# Substitutions in an antibody Fv against a DUF433 domain-containing protein

The target is a DUF433 domain-containing protein from a Chloroflexota bacterium, and the sequence used may represent just one of its domains. The site spans loops, short stretches of strand and neighbouring helices, with a mix of charged and hydrophobic side chains.

Target sequence: MSTRTTTIAPINYIEIVEEYGERVPYLAGTRLTVAEIGNMHVNQDSDVAWIVENFDVTGMTAAKVYAAISYYLDHQAELDDYLRRQSEAARAQATRSLTEEIARLKAKHNKPSV

Starting Fv: VH: QVQLQHSGGGLEQPGGSLRISCAASGFPVSDHFMSWVRQAPGKGLQWVSTILGDGGTTHYADSVRGRFTVSRDTSKNMVYLQMNSLRVEDTALYYCVKEDRGLDFWGQGTLVTVSS VL: DIQMTQSPATLSVSPGETVTLSCRASQSIMSSLAWYRHKAGQAPMILVSGASRLASGAPARFSGSGYGTEFTLTITSLQSEDFAVYYCLQYMSSVVTFGQGTKVEVK

A model of the two together, with the target as the first chain:
């Protein structure tokens, strides 16, 4: 009877950052989110070599990009929802801010004589 | 409420050393990217260094690499910039900055003056 | 390093005008661009992050747009506090870089 001895070989390329009350996965040591890298590769057909060359200033490698893509694929529904919510929040903020500014300008034109 | 309180600025001679500090409150510095940005008199903004959240990966502008060291003390919630081999061109107002998708929150800065 | 080029260098305008500032990156930075207003004697104030997301506390008259290499900041109905220097910043790469600034001054 023989048994195999196994040890987990972790790959430590993904860092979770707390951001605006959410836990956001980043490529460790960079300012790039896993959601951004995954979306570029999976949904926009950017190849890994291009991502390494065009967004890496220090220490980005194909291995790190593939780790981000792997994490993205395992969490794709959540990360796609994160990207969608960020875009909707930006639009909602801009719309609300414009609405508030228009209301402020209208109030100037409509306030009683002083 | 996020606050960044600066200390440690002052006057030094060329070749001297100075450590400037930033005390953070309202968030743990270990969970965020923390940057130093400076502005020399009559000049634009210049990024100096960043310390990243996980185990303290650091990046430096070319003009300071090898002379400046960014660090943090997570138990005191402090960020430091150790400035060695100071030069006259290091004279600037130094800002500590919290990063959350851009350099979002800035301290009021501390002045470092290097002159003979 | 990613170079950030702002234009114009100086803009002379009157209060109440609408202005557009430009920022160009030497390579794609996707949407990792922020805009700042820097008034003399104060810390820089973030206006926009993610190219188009209005920062918390920034006035509604500011809006940003762009993706990749070309970005703009629009200020509608310019107020007295808006006469300042404006910087763009890329925060994609390990080496962070500012544009050289656009000074918005009273005509």
């Amino acid at each position: 009877m023989s048994t195999r001895t196994t040890t987990i070989a972790p790959i430590n390329y993904i860092e979770i950052v707390e951001e605006y009350g959410e836990r956001v996965p980043y490529l460790a040591g960079t300012r790039l989110t896993v959601a951004e890298i995954g979306n570029m590769h999976v949904n926009q057909d950017s190849d890994v070599a291009w991502i390494v060359e065009n967004f890496d200033v220090t220490g980005m490698t194909a291995a790190k990009v593939y780790a981000a893509i792997s994490y993205y694929l395992d969490h794709q529904a959540e990360l796609d929802d994160y990207l969608r919510r960020q875009s909707e929040a930006a639009r909602a903020q801009a719309t609300r801010s414009l609405t508030e500014e228009i209301a402020r300008l209208k109030a100037k034109h409509n306030k009683p004589s002083v | 409420q996020v606050q960044l309180q600066h200390s440690g600025g002052g006057l030094e001679q060329p070749g001297g050393s100075l450590r400037i500090s930033c005390a953070a409150s309202g968030f743990p510095v270990s969970d965020h990217f923390m940057s130093w940005v400076r502005q020399a008199p009559g000049k634009g903004l210049q990024w100096v260094s960043t310390i990243l959240g996980d185990g303290g990966t650091t990046h430096y502008a070319d003009s300071v690499r090898g002379r400046f060291t960014v660090s943090r003390d997570t138990s005191k919630n402090m960020v430091y910039l150790q400035m060695n081999s100071l030069r006259v061109e290091d004279t600037a107002l130094y800002y500590c900055v919290k990063e959350d998708r851009g350099l979002d929150f800035w301290g009021q800065g501390t002045l470092v003056t290097v002159s003979s | 390093d990613i170079q950030m080029t702002q234009s114009p260098a100086t803009l002379s305008v009157s209060p109440g005008e609408t202005v557009t500032l430009s920022c160009r990156a030497s390579q794609s930075i996707m949407s990792s661009l922020a805009w700042y207003r820097h008034k003399a004697g104060q810390a820089p104030m973030i206006l926009v992050s993610g190219a188009s997301r209005l920062a918390s506390g920034a006035p509604a008259r500011f809006s940003g747009s762009g993706y990749g290499t070309e970005f703009t900041l629009t200020i509608t109905s310019l107020q007295s506090e808006d006469f300042a220097v404006y910087y763009c910043l890329q925060y994609m790469s390990s080496v962070v870089t500012f544009g050289q600034g656009t000074k918005v001054e009273v005509k």

All structures and binding effects described here were computed, not observed experimentally. Numbering is sequential along each chain; antibody residues are labelled VH or VL, and all others belong to the target. Each candidate was made from, and compared with, the parent sequence, meaning the best design up to that point.

## VH Phe33 to Pro

Changing VH Phe33 to Pro was predicted to impair binding. The CDR-H1 phenylalanine had rested against Tyr26 and Arg31, and the candidate could not be placed on the target reliably. Proline has a short reach and constrains the backbone, either of which could have mattered.

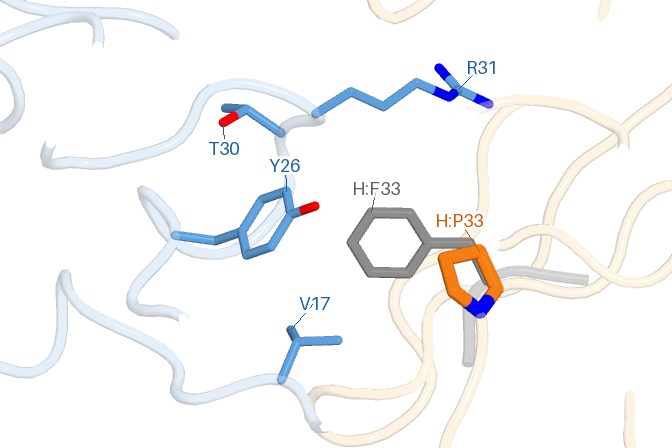
VH Phe33 to Pro, overlaid on the parent pose near Tyr26 and Arg31, with the old side chain gray, the new one orange and target residues blue. The close-ups each come from a single predicted structure, whose polar contacts are dashed; the discussion ignores those that don't recur across predictions.

## VH Leu52 to Ile and VL Ser94 to Gly

With VH Leu52 to Ile and VL Ser94 to Gly, predicted affinity was essentially unchanged. In CDR-H2, isoleucine lay against Gly29 as leucine had. In CDR-L3, glycine gave up serine's packing with Thr58 but hydrogen-bonded to Arg31 through its backbone. The pose shifted, bringing VH Glu99 against Arg31 while VL Met30 left Met40, so gains and losses may have cancelled. The parent sequence stayed.

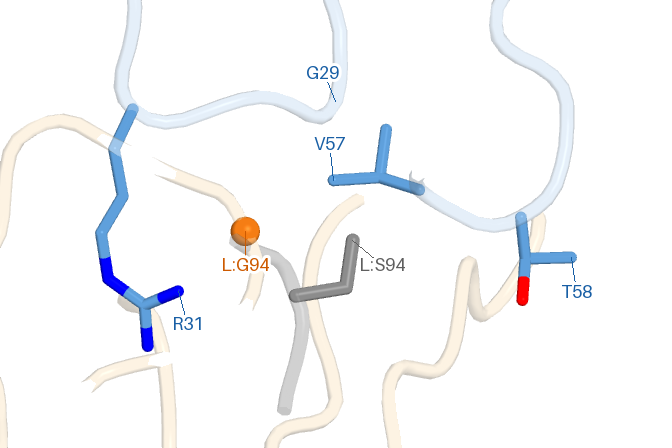
VL Ser94 to Gly, with Arg31 and Thr58.

## VH Phe33 to Met, VH Leu52 to Tyr and VL Ser94 to Leu

Combining VH Phe33 to Met, VH Leu52 to Tyr and VL Ser94 to Leu gave what was expected to be a weaker binder. No dependable pose emerged. The substitutions removed the ring beside Tyr26 and Arg31 and added bulk near Gly29 and Thr58, but their effects could not be separated.

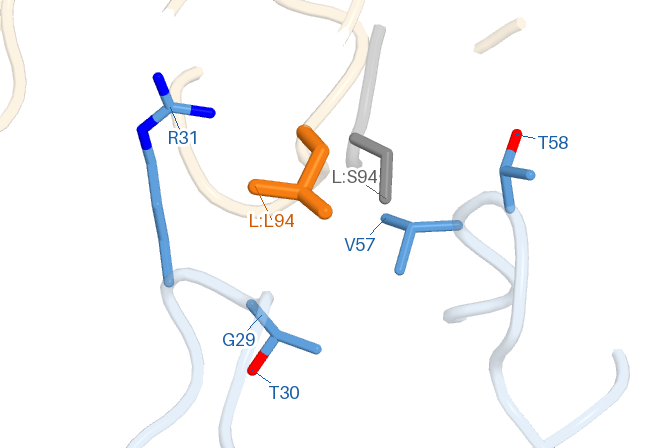
VL Ser94 to Leu, with Arg31, Val57 and Thr58.

## VH Thr50 to Tyr and VH Arg101 to Asn

Predicted affinity was lower after VH Thr50 to Tyr and VH Arg101 to Asn. The CDR-H2 threonine had hydrogen-bonded to Arg31, while the CDR-H3 arginine had touched Glu19 and formed a salt bridge with Glu36. The candidate's placement was uncertain; crowding near Arg31 and loss of the positive charge were both plausible causes.

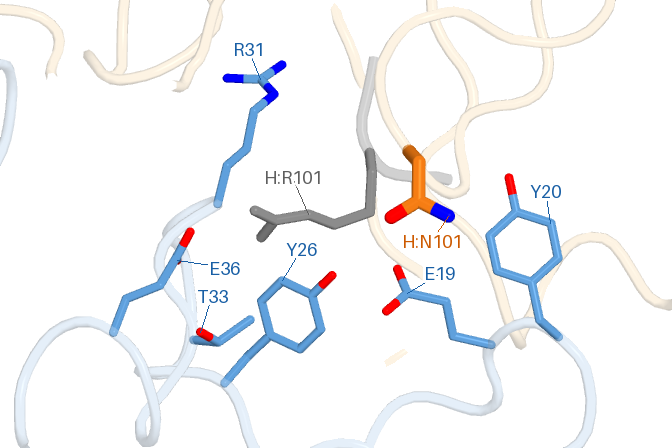
VH Arg101 to Asn, overlaid on the parent pose near Glu19 and Glu36.

## VH Asp54 to His and VL Ser94 to Asp

Together, VH Asp54 to His and VL Ser94 to Asp were predicted to improve binding. The CDR-H2 aspartate had only grazed Glu15, whereas histidine hydrogen-bonded to it through the backbone and removed a nearby like charge. VL Ser94 had simply leaned on Thr58. Aspartate there packed against Val57, hydrogen-bonded to Thr58's side chain and backbone, and used its own backbone to engage Arg31 and Asp56. Either substitution could have driven the gain, and both entered the parent sequence.

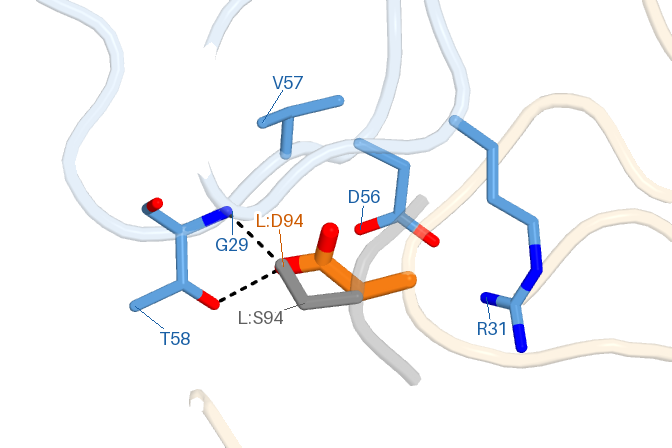
VL Ser94 to Asp, with Arg31, Asp56, Val57 and Thr58.

## VH Asp100 to Asn

VH Asp100 to Asn was expected neither to help nor to hurt. This CDR-H3 position lost its backbone hydrogen bond to Tyr20, kept its packing there and added contact with Glu19. The negative charge appeared dispensable, but the substitution was not kept.

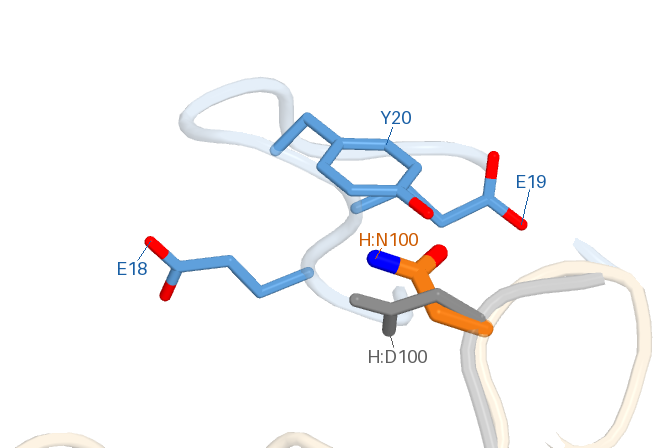
VH Asp100 to Asn near Glu19 and Tyr20, with the parent overlaid on the new pose.

## VH Glu99 to Lys

For VH Glu99 to Lys, predicted affinity was far lower. The CDR-H3 glutamate had both packed against Arg31 and formed a salt bridge with it. Lysine yielded no reliable pose, probably because it replaced that attraction with repulsion.

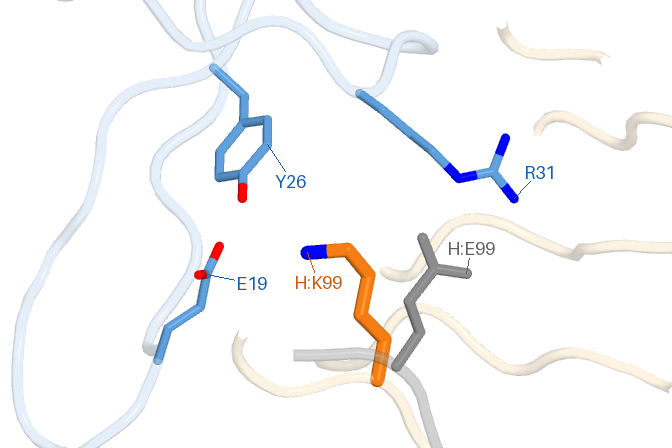
VH Glu99 to Lys, overlaid on the parent pose near Tyr26 and Arg31.

## VL Ser32 to Lys

The candidate carrying VL Ser32 to Lys was expected to be a stronger binder. Serine in CDR-L1 had scarcely reached Glu36. Lysine lay along that helical residue, formed a salt bridge with it and hydrogen-bonded to the Arg31 backbone. Its length and charge seemed well matched to both partners, and it joined the parent sequence.

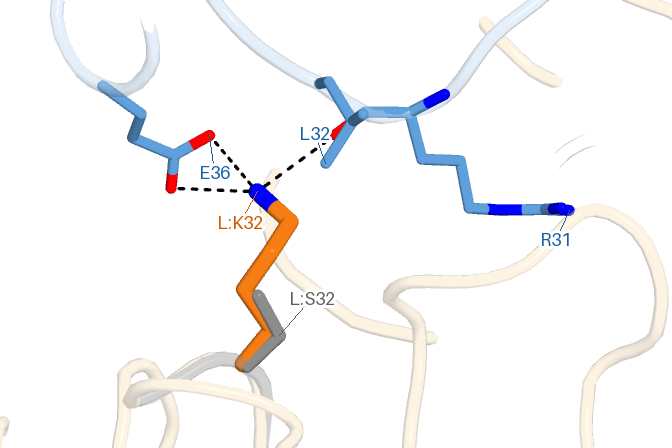
VL Ser32 to Lys near Arg31 and Glu36, with the parent overlaid on the new pose.

## VH Phe33 to Leu, VH Phe105 to Tyr and VL Asp94 to Glu

VH Phe33 to Leu, VH Phe105 to Tyr and VL Asp94 to Glu were jointly expected to hurt. Leucine retained contact with Val17 but lost Tyr26 and Arg31. The CDR-H3 tyrosine hardly met Tyr20, against which phenylalanine had packed. Glutamate preserved the hydrogen bonds to Arg31 and Thr58, while its packing moved from Val57 to Thr58. VH Thr50 and VL Val96 also stopped packing against Arg31, suggesting a looser fit around it, though no single substitution could be blamed.

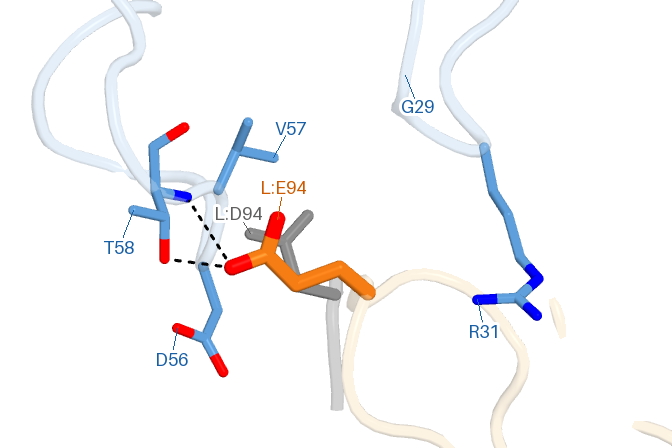
VL Asp94 to Glu, with Arg31, Val57 and Thr58.

## VH Phe33 to Ser

On its own, VH Phe33 to Ser was predicted to impair binding severely. The ring had touched Val17, Tyr26 and Arg31, while serine held no consistent target contact. The pose moved, and CDR-H1 lost its contacts with Glu18. A small polar group apparently could not replace the broad aromatic surface.

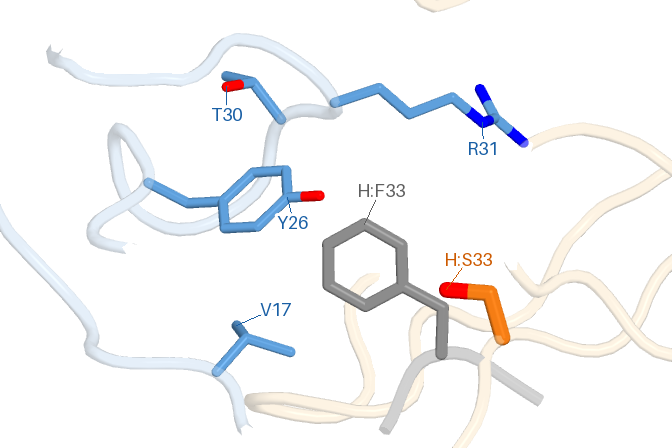
VH Phe33 to Ser, with Val17, Tyr26 and Arg31.

## VL Met30 to Leu, VL Met92 to Val and VL Asp94 to Ser

Predicted affinity was higher with VL Met30 to Leu, VL Met92 to Val and VL Asp94 to Ser. In CDR-L1, leucine kept methionine's contacts with Met40 and Phe55 and added Glu36. In CDR-L3, valine kept Phe55 and added Leu32. These branched, less flexible side chains may have fitted the hydrophobic patch more snugly.

The restored serine hydrogen-bonded to the Asp56 and Thr58 backbones, giving up aspartate's contacts with Arg31 and Val57. Elsewhere, VL Ser28 engaged Trp50 and Asn54, and VH Asp31 lost both a backbone hydrogen bond and a like-charge encounter with Glu18. The gain belonged to the set, which passed into the parent sequence.

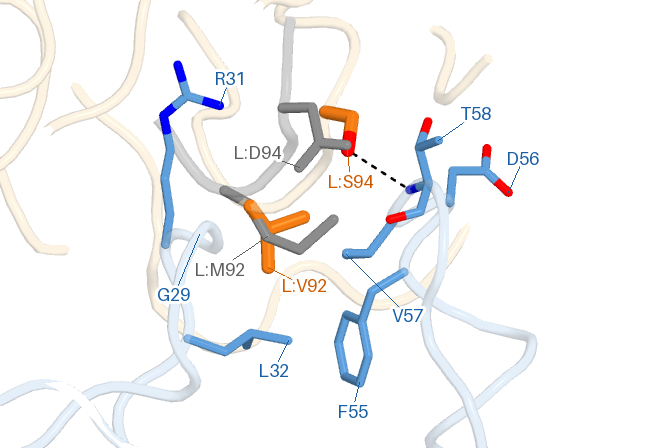
VL Asp94 to Ser and VL Met92 to Val, with Leu32, Phe55, Asp56 and Thr58.

## VH Leu52 to Tyr, VH Arg101 to Leu and VL Ser93 to Gly

VH Leu52 to Tyr, VH Arg101 to Leu and VL Ser93 to Gly left predicted affinity about level. Tyrosine stayed against Gly29 and added a hydrogen bond to Glu15. Leucine kept arginine's packing with Tyr20 but lost its salt bridge to Glu19 and hydrogen bond to Gln86. Glycine in CDR-L3 kept the backbone bond to Arg31 but no longer touched Asp56. The new bond may have offset some losses, and the parent sequence was retained.

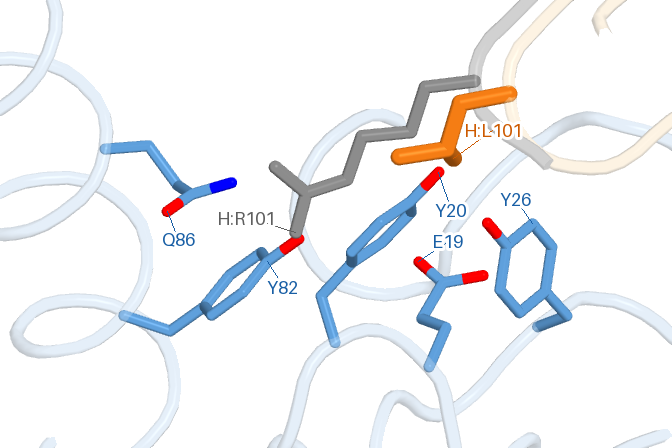
VH Arg101 to Leu, with Glu19, Tyr20 and Gln86.

## VH Glu99 to Asp and VL Ser93 to Trp

Pairing VH Glu99 to Asp with VL Ser93 to Trp was expected to give a much weaker binder. Aspartate kept the Arg31 salt bridge but lost the packing. Tryptophan retained the backbone bond to Arg31 and traded Asp56 for Thr30, Val57, Thr58 and Gly59. The pose shifted, separating VH Thr50 from Arg31 and VH Arg101 from Glu19. Either the shorter acid or the bulky ring could have disturbed the fit.

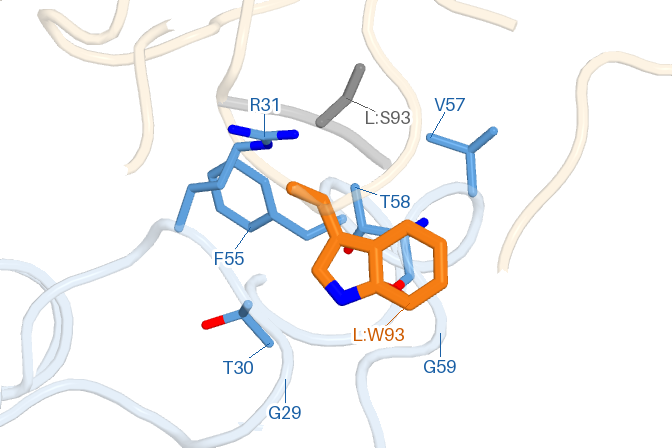
VL Ser93 to Trp, with Thr30, Arg31, Val57, Thr58 and Gly59.

## VL Leu30 to Lys

VL Leu30 to Lys was expected to hurt badly. Leucine had nestled among Glu36, Met40 and Phe55, whereas lysine touched only Phe55 and made no salt bridge with Glu36. The likely costs were lost packing and an unpaired charge on a hydrophobic patch.

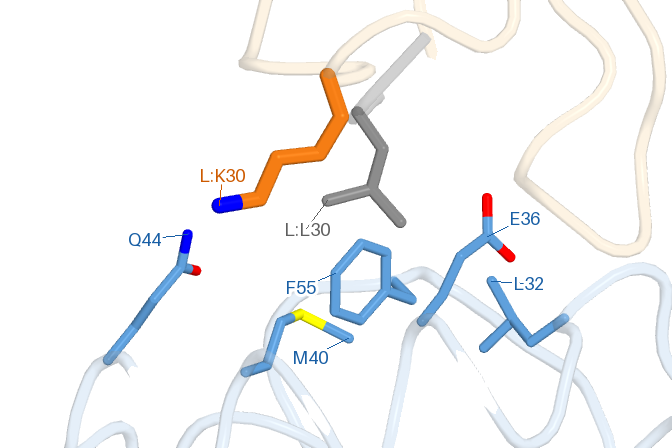
VL Leu30 to Lys, with Glu36, Met40 and Phe55.

## VL Ser93 to Gly

Alone, VL Ser93 to Gly made little difference to predicted affinity. Contact with Asp56 disappeared, but the backbone bond to Arg31 survived, and VL Ser94 gained one too. The position seemed to work mainly through its backbone, and the parent sequence was unchanged.

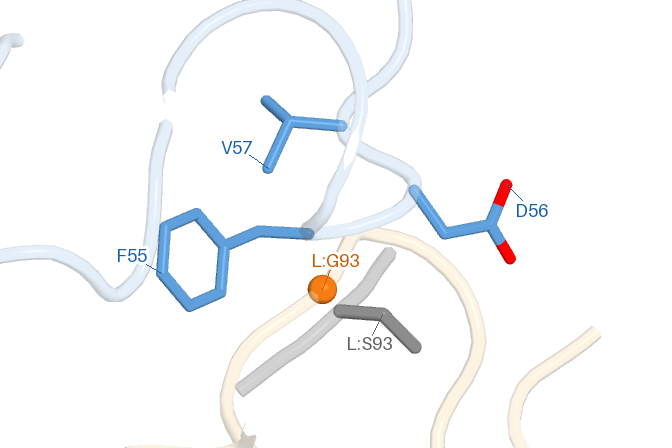
VL Ser93 to Gly, with Phe55, Asp56 and Val57.

## The best design and what the target favors

The best design carried VH Asp54 to His, VL Met30 to Leu, VL Ser32 to Lys and VL Met92 to Val, with VL position 94 back at serine. Its predicted affinity was far higher than the starting Fv's, and its interface was modelled with confidence.

Final Fv: VH: QVQLQHSGGGLEQPGGSLRISCAASGFPVSDHFMSWVRQAPGKGLQWVSTILGHGGTTHYADSVRGRFTVSRDTSKNMVYLQMNSLRVEDTALYYCVKEDRGLDFWGQGTLVTVSS VL: DIQMTQSPATLSVSPGETVTLSCRASQSILSKLAWYRHKAGQAPMILVSGASRLASGAPARFSGSGYGTEFTLTITSLQSEDFAVYYCLQYVSSVVTFGQGTKVEVK

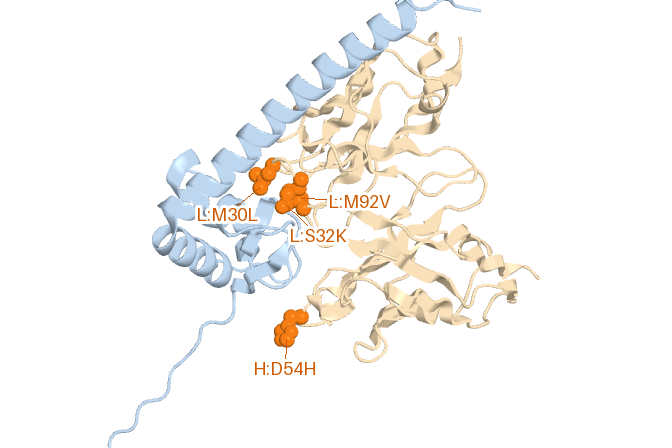
The final complex, with the target pale blue, the Fv pale orange and side chains that differ from the start as orange spheres.

The predictions favored surrounding Arg31 with an aromatic ring at VH 33, glutamate at VH 99, threonine's hydroxyl at VH 50 and backbone hydrogen bonding from CDR-L3. They also favored lysine at VL 32, paired with Glu36, and aliphatic side chains at VL 30 and VL 92 across the patch of Leu32, Met40 and Phe55. Small residues suited VL 93 and VL 94, while VH 52, VH 100 and VH 101 tolerated some change.

The clearest things to avoid, by these predictions, were removing the VH Phe33 ring, reversing the charge at VH 99 and putting lysine at VL 30. Bulk at VH 50, VL 93 or VL 94 was also suspect, though it was only tried alongside other substitutions.